Mutations in a helical minibinder against a putative type I deoxyribonuclease specificity subunit

The target was a putative type I site-specific deoxyribonuclease specificity subunit from the Terrabacteria group, or possibly one domain of it: MSGYYLLRKGEFAYNKSTSVDSPWGAIKRLTQYEKGCVSTLYICFELLGADPDYLVTYYETNRWYKAVQMIAAEGARNHGLLNIAPDDFFETTLSVPPSAAEQQKVGNFFSRLDDLITLHQRKLELLRNIKKSLLDKMFV

The starting design was a three-helix minibinder of 69 residues: SAIVDAYIARFRAEAAEAGYSEEDVDGLTEAFAELVRSLSESGRVSPDELRELARQSYSIVRIIGRLNQ

Co-folded model of the target and the binder:
Amino acid sequence: MSGYYLLRKGEFAYNKSTSVDSPWGAIKRLTQYEKGCVSTLYICFELLGADPDYLVTYYETNRWYKAVQMIAAEGARNHGLLNIAPDDFFETTLSVPPSAAEQQKVGNFFSRLDDLITLHQRKLELLRNIKKSLLDKMFV
Amino acid sequence: SAIVDAYIARFRAEAAEAGYSEEDVDGLTEAFAELVRSLSESGRVSPDELRELARQSYSIVRIIGRLNQ
Repeated sequence: MSGYYLLRKGEFAYNKSTSVDSPWGAIKRLTQYEKGCVSTLYICFELLGADPDYLVTYYETNRWYKAVQMIAAEGARNHGLLNIAPDDFFETTLSVPPSAAEQQKVGNFFSRLDDLITLHQRKLELLRNIKKSLLDKMFV
Repeated sequence: SAIVDAYIARFRAEAAEAGYSEEDVDGLTEAFAELVRSLSESGRVSPDELRELARQSYSIVRIIGRLNQ
């Protein structure tokens, strides 16, 4: 039995390992390759019916992190691994604008903001914090 | 600058019309102001790019404001 899951292009993986930059873990989507391997500590999933760039943006918000926080149980574990059952994770709800065009506008805006942040290497940390503040204040 | 201040004032108005509470409008406007001033002062974002960023921000704050309802 391997210690890894196979992730296909377009699928999402939730890394339950926390860090200073990702206190409730991080969700990312496999976009560059047709498949990849992730640790069995990840919750892997596919979402249909919503714009993927919007979903990447939404998964960076405090609103989603609060939903995860409500279902998380921290055991006597070393450093930064949240105890979240997959069934509980899949019961969290998502807020999605009703049209694909609106979803794309939101996703495109924050994707463009990421590009601008990368251009400004000297202010990288500051601009990332500002982006996070905007996201958390917009999604109440 | 006067043009950056105009972007910030417009954003505040859009956030208020999007249905955010007065406290949330204050916080959003402060974060937006910090963003556009930082980008403007960097010298690496053209005036046209900054204007387009502001225009898009007005649209997305309305979209997300409605979603919060």

The site was a largely helical, hydrophobic surface in the C-terminal part of the target. Binder helix 2 lay against target L113, L127, I130 and L134, while helix 3 covered target S95 to P97, V106 and F109. All three helices met around target M138, and charged target residues such as E102, R112 and K137 lined the edges. All structures and binding outcomes described here were predicted by computation, not measured.

Trial 1 made R66T in helix 3 of the starting design, where the arginine formed a salt bridge with target E102. Predicted affinity decreased sharply, and the variant could not be placed on the target with confidence. Threonine is short and uncharged, so loss of the salt bridge was a likely cause, although its poor fit to helices may also have mattered.

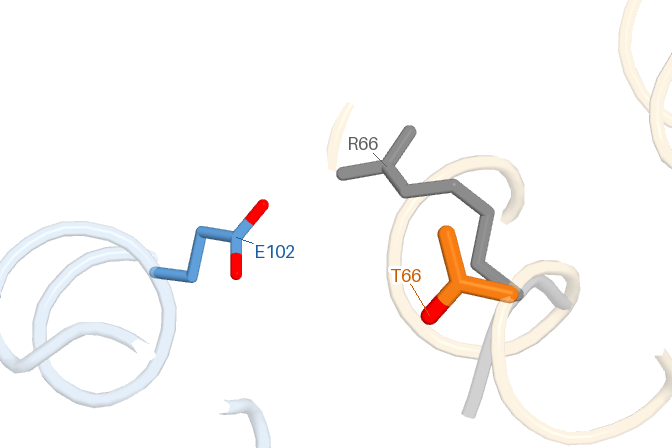
R66T near target E102, overlaid on the earlier design's pose, with the old side chain in gray, the new one in orange and the target residue in blue. Each close-up shows one of several predicted models, with close polar atoms joined by dashes; the description keeps to bonds found in a majority of the models.

Trial 2 tested S38F+S57A. Binder S38 only grazed target K123, L126, L127 and I130, and S57 rested against target F109. The variant ranked about level with the starting design and was not kept. F38 packed against target K123, L126 and L127, and A57 still met F109, but binder S42 lost its hydrogen bond to target H120. The gains and losses may have cancelled.

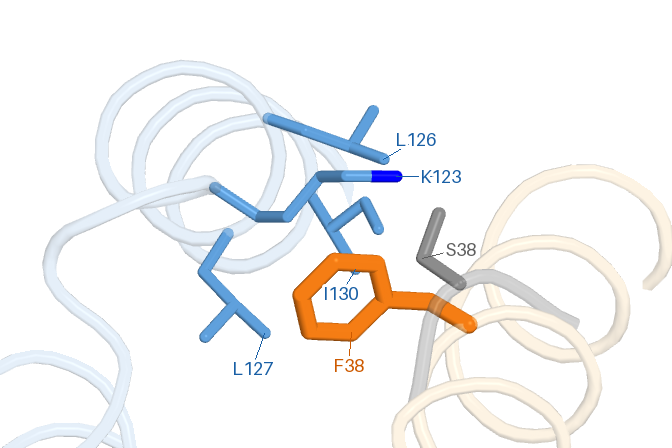
S38F beside target K123, L126, L127 and I130.

Trial 3 combined Y20I+L53F. Binder Y20, in the first loop, hydrogen-bonded to the backbone of target M138 and lay against M138 and V140, while L53 contacted target F109. The variant ranked far lower than the starting design and had no reliable pose. Isoleucine lacks the tyrosine hydroxyl, and phenylalanine may have crowded target F109, so either mutation could have been responsible.

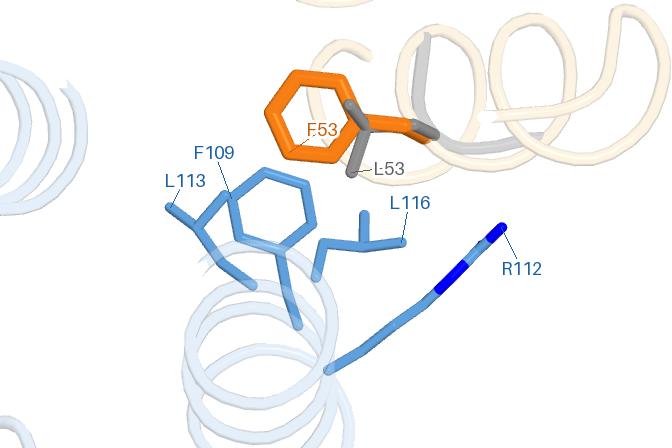
L53F overlaid on the earlier design's pose, with target F109, R112, L113 and L116.

Trial 4 introduced L39F+R55E. Binder L39, in helix 2, touched target L127, whereas R55 had no consistent partner on the target. The pair was predicted to boost binding and gave the best design so far. F39 lay against target L113, L116, I117, H120 and L127, and E55 stayed out of the interface. The larger ring probably filled this mostly hydrophobic patch better than leucine, although an effect of the charge reversal could not be excluded.

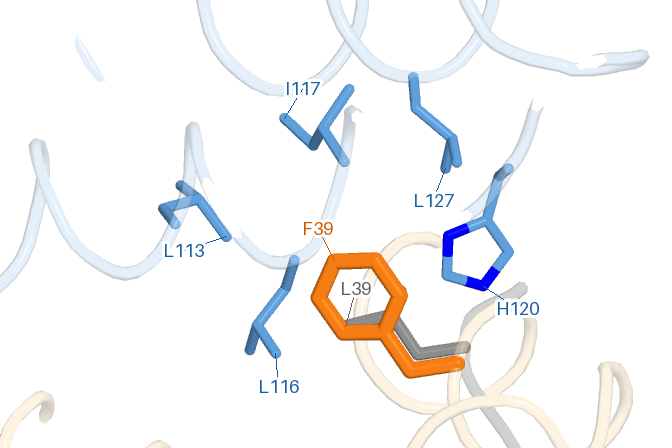
L39F among target L113, L116, I117, H120 and L127.

Trial 5 added D24F+S42A to that design. Binder D24 made only marginal contact with target V140, and S42 both touched and hydrogen-bonded to target H120. The variant was expected to be a much weaker binder, and its placement was uncertain. Removing the serine hydroxyl or putting an aromatic ring at the edge of the site might each have contributed.

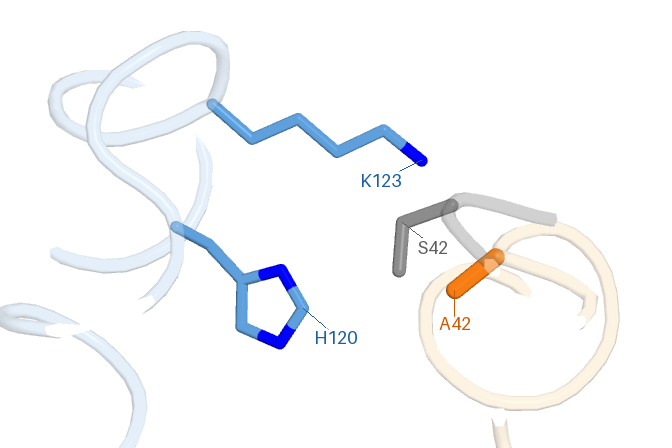
S42A beside target H120 and K123.

Trial 6 made D24R+I60V, replacing the same aspartate near target V140 and a helix 3 isoleucine that contacted target K105, V106, F109 and M138. Predicted affinity increased, and both mutations were carried forward alongside L39F+R55E. R24 lay against target K137, and V60 retained contact with V106 and F109. Arginine may have reached the target's C-terminal segment more readily, or valine may have eased the fit of helix 3, but this trial did not separate the two.

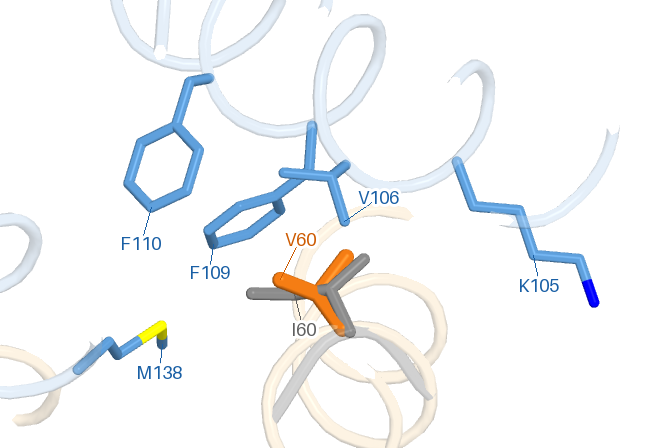
I60V with target K105, V106, F109, F110 and M138.

Trial 7 tested R44D in the binder's second loop, where the arginine leaned on target L119 and hydrogen-bonded to its backbone. The variant ranked lower than the best design so far. D44 touched target H120 and formed a salt bridge with R122, but the L119 contacts disappeared, as did packing between binder V45 and target L116. The new charge pair apparently did not compensate for a less well seated loop.

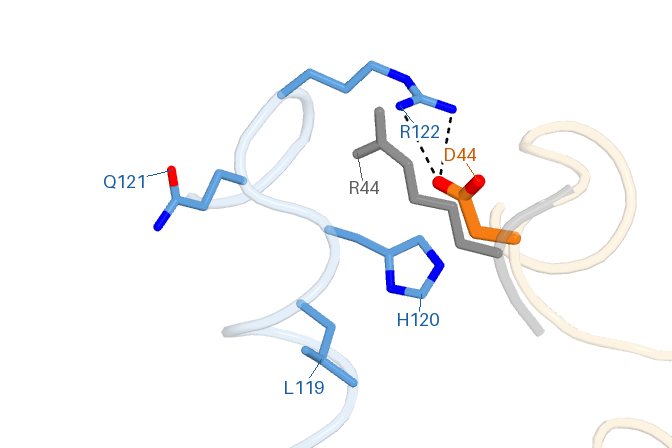
R44D near target L119, H120, Q121 and R122.

Trial 8 paired S38V+I64H. Binder S38 brushed target H120 and L127, and I64 sat among target V106, M138 and F139. The mutations were predicted to diminish binding and were dropped. V38 touched target L127, while H64 kept the isoleucine's partners and added a hydrogen bond to target Y54. Nearby, binder F11 lost contact with target M138. A polar ring may have been costly in this hydrophobic cluster, although S38V could also have contributed.

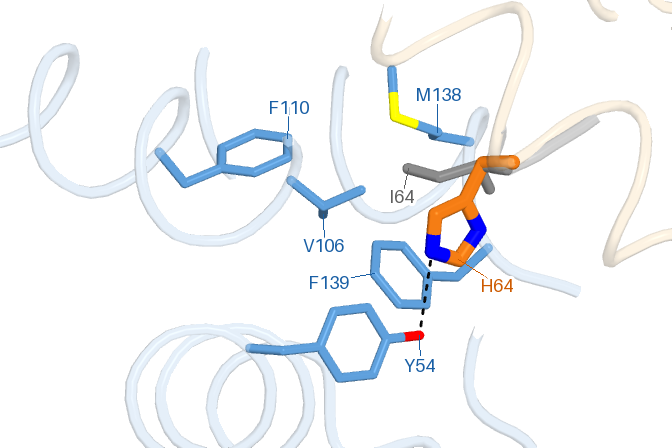
I64H among target Y54, V106, F110, M138 and F139.

Trial 9 shortened neighboring side chains in helix 2 with E34D+L35V. Both original residues contacted target I130, and L35 also reached target L113. Predicted affinity decreased greatly. D34 and V35 still met I130, but the L113 contact was gone, and binder R24 came close to the like-charged target R63. Shorter reach was a plausible cause, as was the lower tendency of aspartate and valine to form helices.

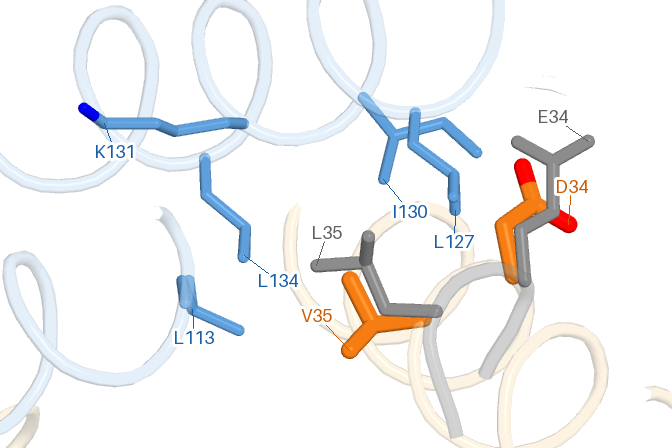
E34D+L35V with target L113, L127, I130, K131 and L134.

Trial 10 made Q56V at a helix 3 position that lightly touched target F109 and R112. Predicted affinity was essentially unchanged, and the glutamine was retained. V56 packed against target F109, while binder L53 lost contact with target R112. A little extra hydrophobic contact at this peripheral position seemed to bring no net benefit.

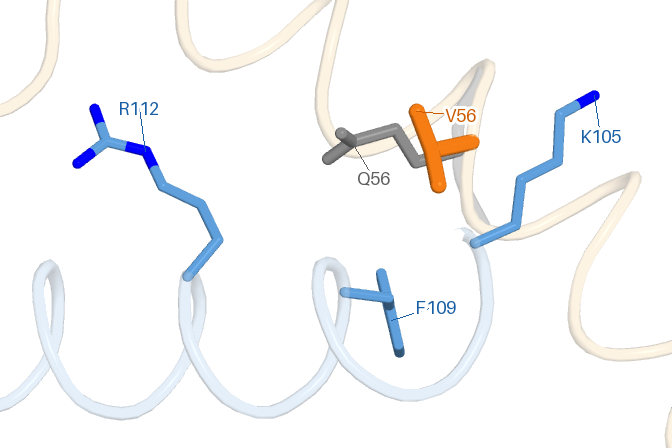
Q56V beside target K105, F109 and R112.

Trial 11 tested R24F, replacing the binder arginine that lay against target K137. The variant was expected to be a weaker binder than the best design so far. F24 contacted target V140 instead of K137. Because this mutation came alone, it showed a predicted preference for arginine over phenylalanine here, perhaps because a flexible polar side chain better suited the exposed backbone at the end of the target chain.

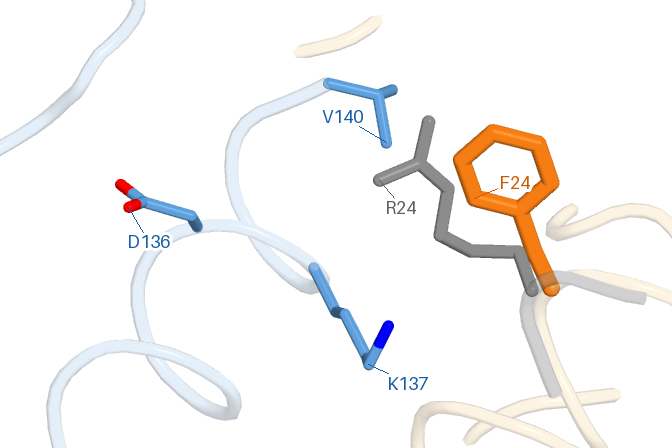
R24F near target D136, K137 and V140.

Trial 12 introduced N68S near the binder's C terminus. The asparagine hydrogen-bonded to target R63 and to the backbone of M138 and V140, and it also rested on V140. The variant ranked lower. S68 kept the bond to target M138 and the packing with V140 but lost the bonds to R63 and V140. A short hydroxyl side chain probably could not span the partners that the amide had linked.

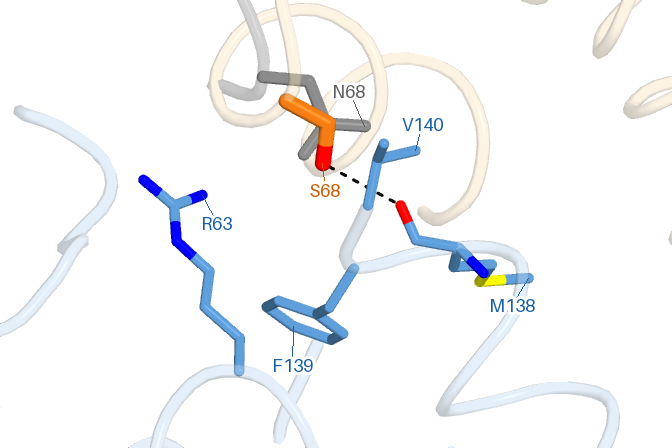
N68S with target R63, M138, F139 and V140.

Trial 13 combined F11I+V45N. Binder F11 reached from helix 1 to target M138, and V45, in the second loop, contacted target L116. The pair was predicted to diminish binding severely, and no dependable complex emerged. One mutation shrank a hydrophobic side chain and the other made one polar, so either might have disturbed the interface or the binder's own packing.

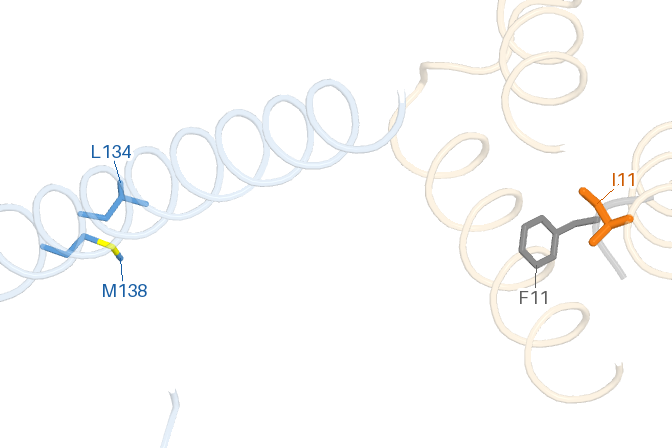
F11I beside target L134 and M138.

Trial 14 made R66D+L67S. Binder R66 paired with target E102, and L67 covered the target loop at S95, V96 and P97. The variant ranked far below the best design so far. D66 had no stable target contact, and S67 made only a backbone hydrogen bond to target S95. The result agreed with trial 1 in suggesting a need for the salt bridge, although the lost leucine packing may have mattered as well.

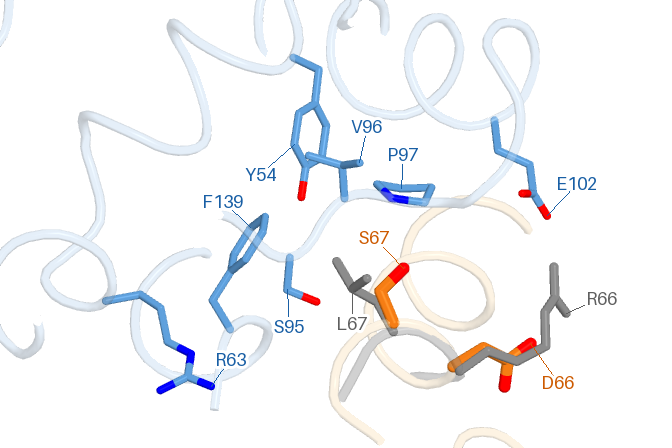
R66D+L67S with target residues including S95, V96, P97 and E102.

Trial 15 tested A31L in helix 2, where the alanine touched only target L134. The variant was expected to be a stronger binder and became the best design so far. L31 contacted target I130, S133, L134 and K137, and binder R24 gained a hydrogen bond to the backbone of target K137 along with packing against V140. Leucine, which suits helices, probably filled space along the target helix that alanine had left open.

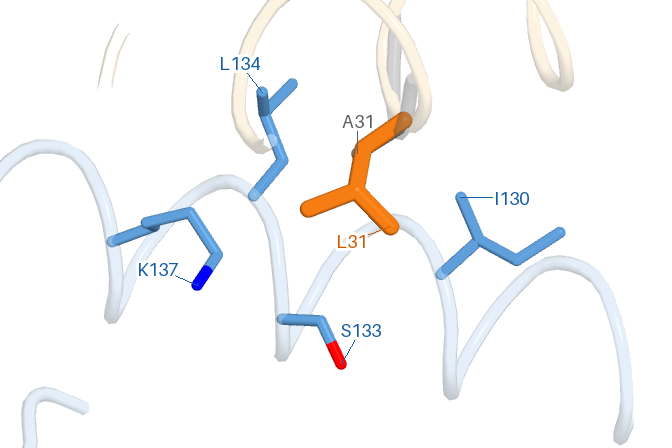
A31L against target I130, S133, L134 and K137.

Trial 16 applied F39M+I64M to the design carrying L31. Binder F39 contacted target L113, L116, I117 and H120, and I64 contacted target V106, M138 and F139. Predicted affinity decreased steeply. M39 lost target H120, but the methionines otherwise kept the same partners, so their contacts did little to explain the size of the change. Flexible side chains may have packed less snugly than the ring and the branched residue they replaced.

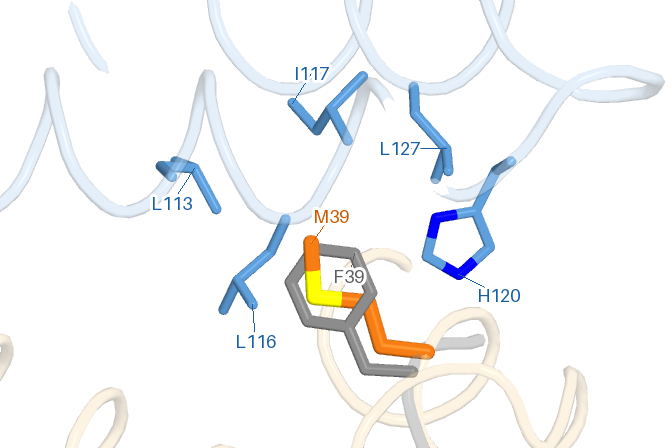
F39M among target L113, L116, I117, H120 and L127.

Trial 17 introduced L31Y+F32E. Binder L31 lay along target I130, S133, L134 and K137, whereas F32 scarcely reached target L134. The variant ranked much lower, and its position on the target was unresolved. Tyrosine may have been too large for the space that leucine occupied. Alternatively, F32 may have served the binder's own core, where a charge would be poorly tolerated.

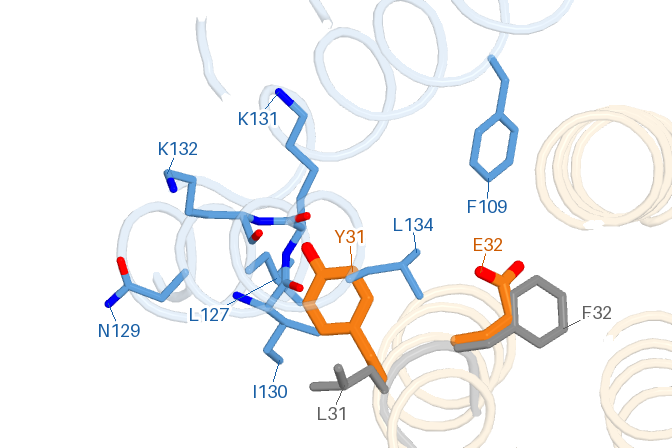
L31Y+F32E overlaid on the earlier design's pose, with target residues including F109, L127, I130 and L134.

Trial 18 paired S38Q+V45Y. Binder S38 skimmed target H120, K123 and L127, and V45 sat against target L116. The variant was expected to be a far weaker binder. Q38 found no steady partner, Y45 hardly touched L116, and the pose shifted, with binder F11 and Y20 both losing target M138. The bulky tyrosine may have displaced the binder, although its effect was not isolated.

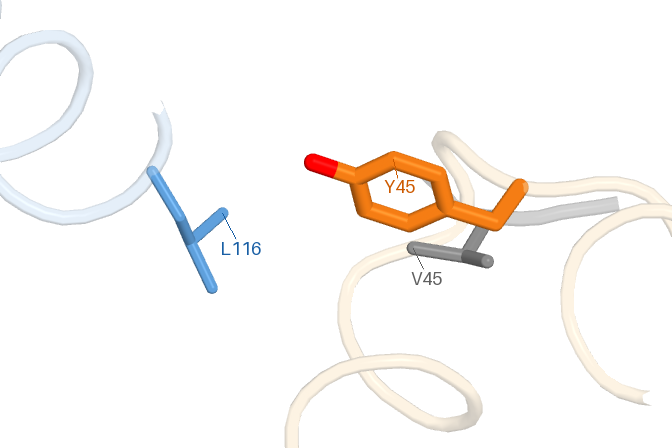
V45Y beside target L116, with the earlier binder overlaid on the new pose.

Trial 19 tested F39W+V60M. Binder F39 occupied the patch formed by target L113, L116, I117 and H120, and V60 touched target V106 and F109. The mutations were predicted to diminish binding greatly, and no trustworthy pose was obtained. Both enlarged side chains within the interface, so overfilling at either position was a reasonable explanation.

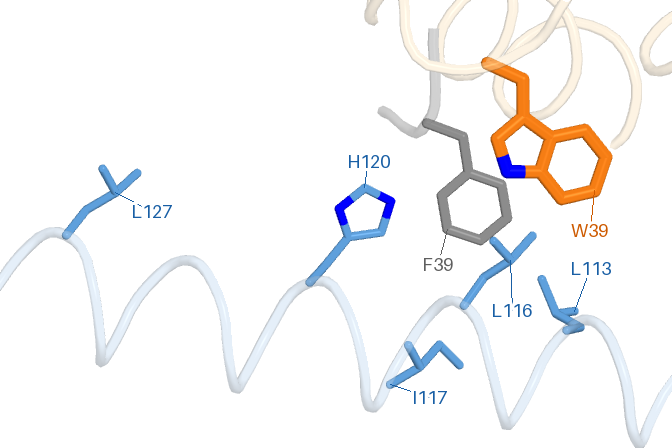
F39W with target L113, L116, I117, H120 and L127.

The best design overall came from trial 15, carried D24R+A31L+L39F+R55E+I60V, and ranked far higher than the starting design, with a confidently predicted interface: SAIVDAYIARFRAEAAEAGYSEERVDGLTELFAELVRSFSESGRVSPDELRELAEQSYSVVRIIGRLNQ

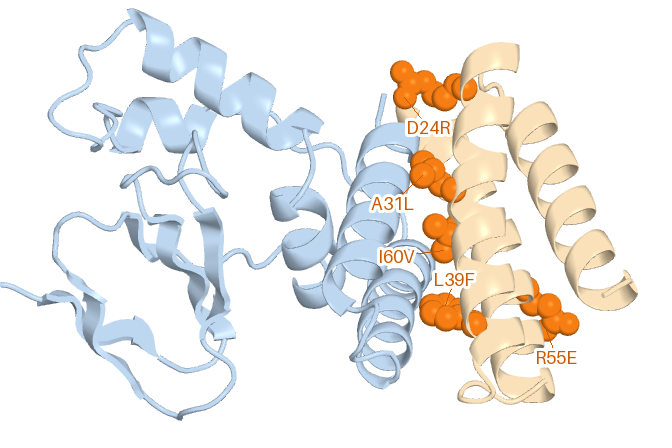
The final complex, with the target in pale blue, the binder in pale orange and the side chains that differ from the starting design as orange spheres.

The predictions favored a binder with hydrophobic side chains sized closely to the target's helical surface. In helix 2, this meant leucine at 31 against target I130 to K137, leucine at 35 reaching target L113, and phenylalanine at 39 against target L113 to H120. In helix 3, it meant valine at 60 over target V106 and F109, isoleucine at 64 beside target M138 and F139, and leucine at 67 on the target's S95 to P97 loop. Binder F11, V45 and L53 extended this surface, as did the untested L28, V61 and I63. Among these hydrophobic choices, only leucine at 31 was supported by a mutation made alone.

At the edges, the predictions favored polar side chains able to reach specific partners: arginine at 66 for target E102, arginine at 44 for the backbone of target L119, and arginine at 24 and asparagine at 68 for the target's C-terminal segment, where binder Y20 also formed a hydrogen bond. Binder Q56V and S38F+S57A were tolerated without gain. The predictions argued against shortening the polar anchors and, on the less direct evidence of paired mutations, against polar residues at binder positions 32, 45, 64 and 67, larger aromatics at 31, 39, 45 and 53, and methionine at 39, 60 and 64.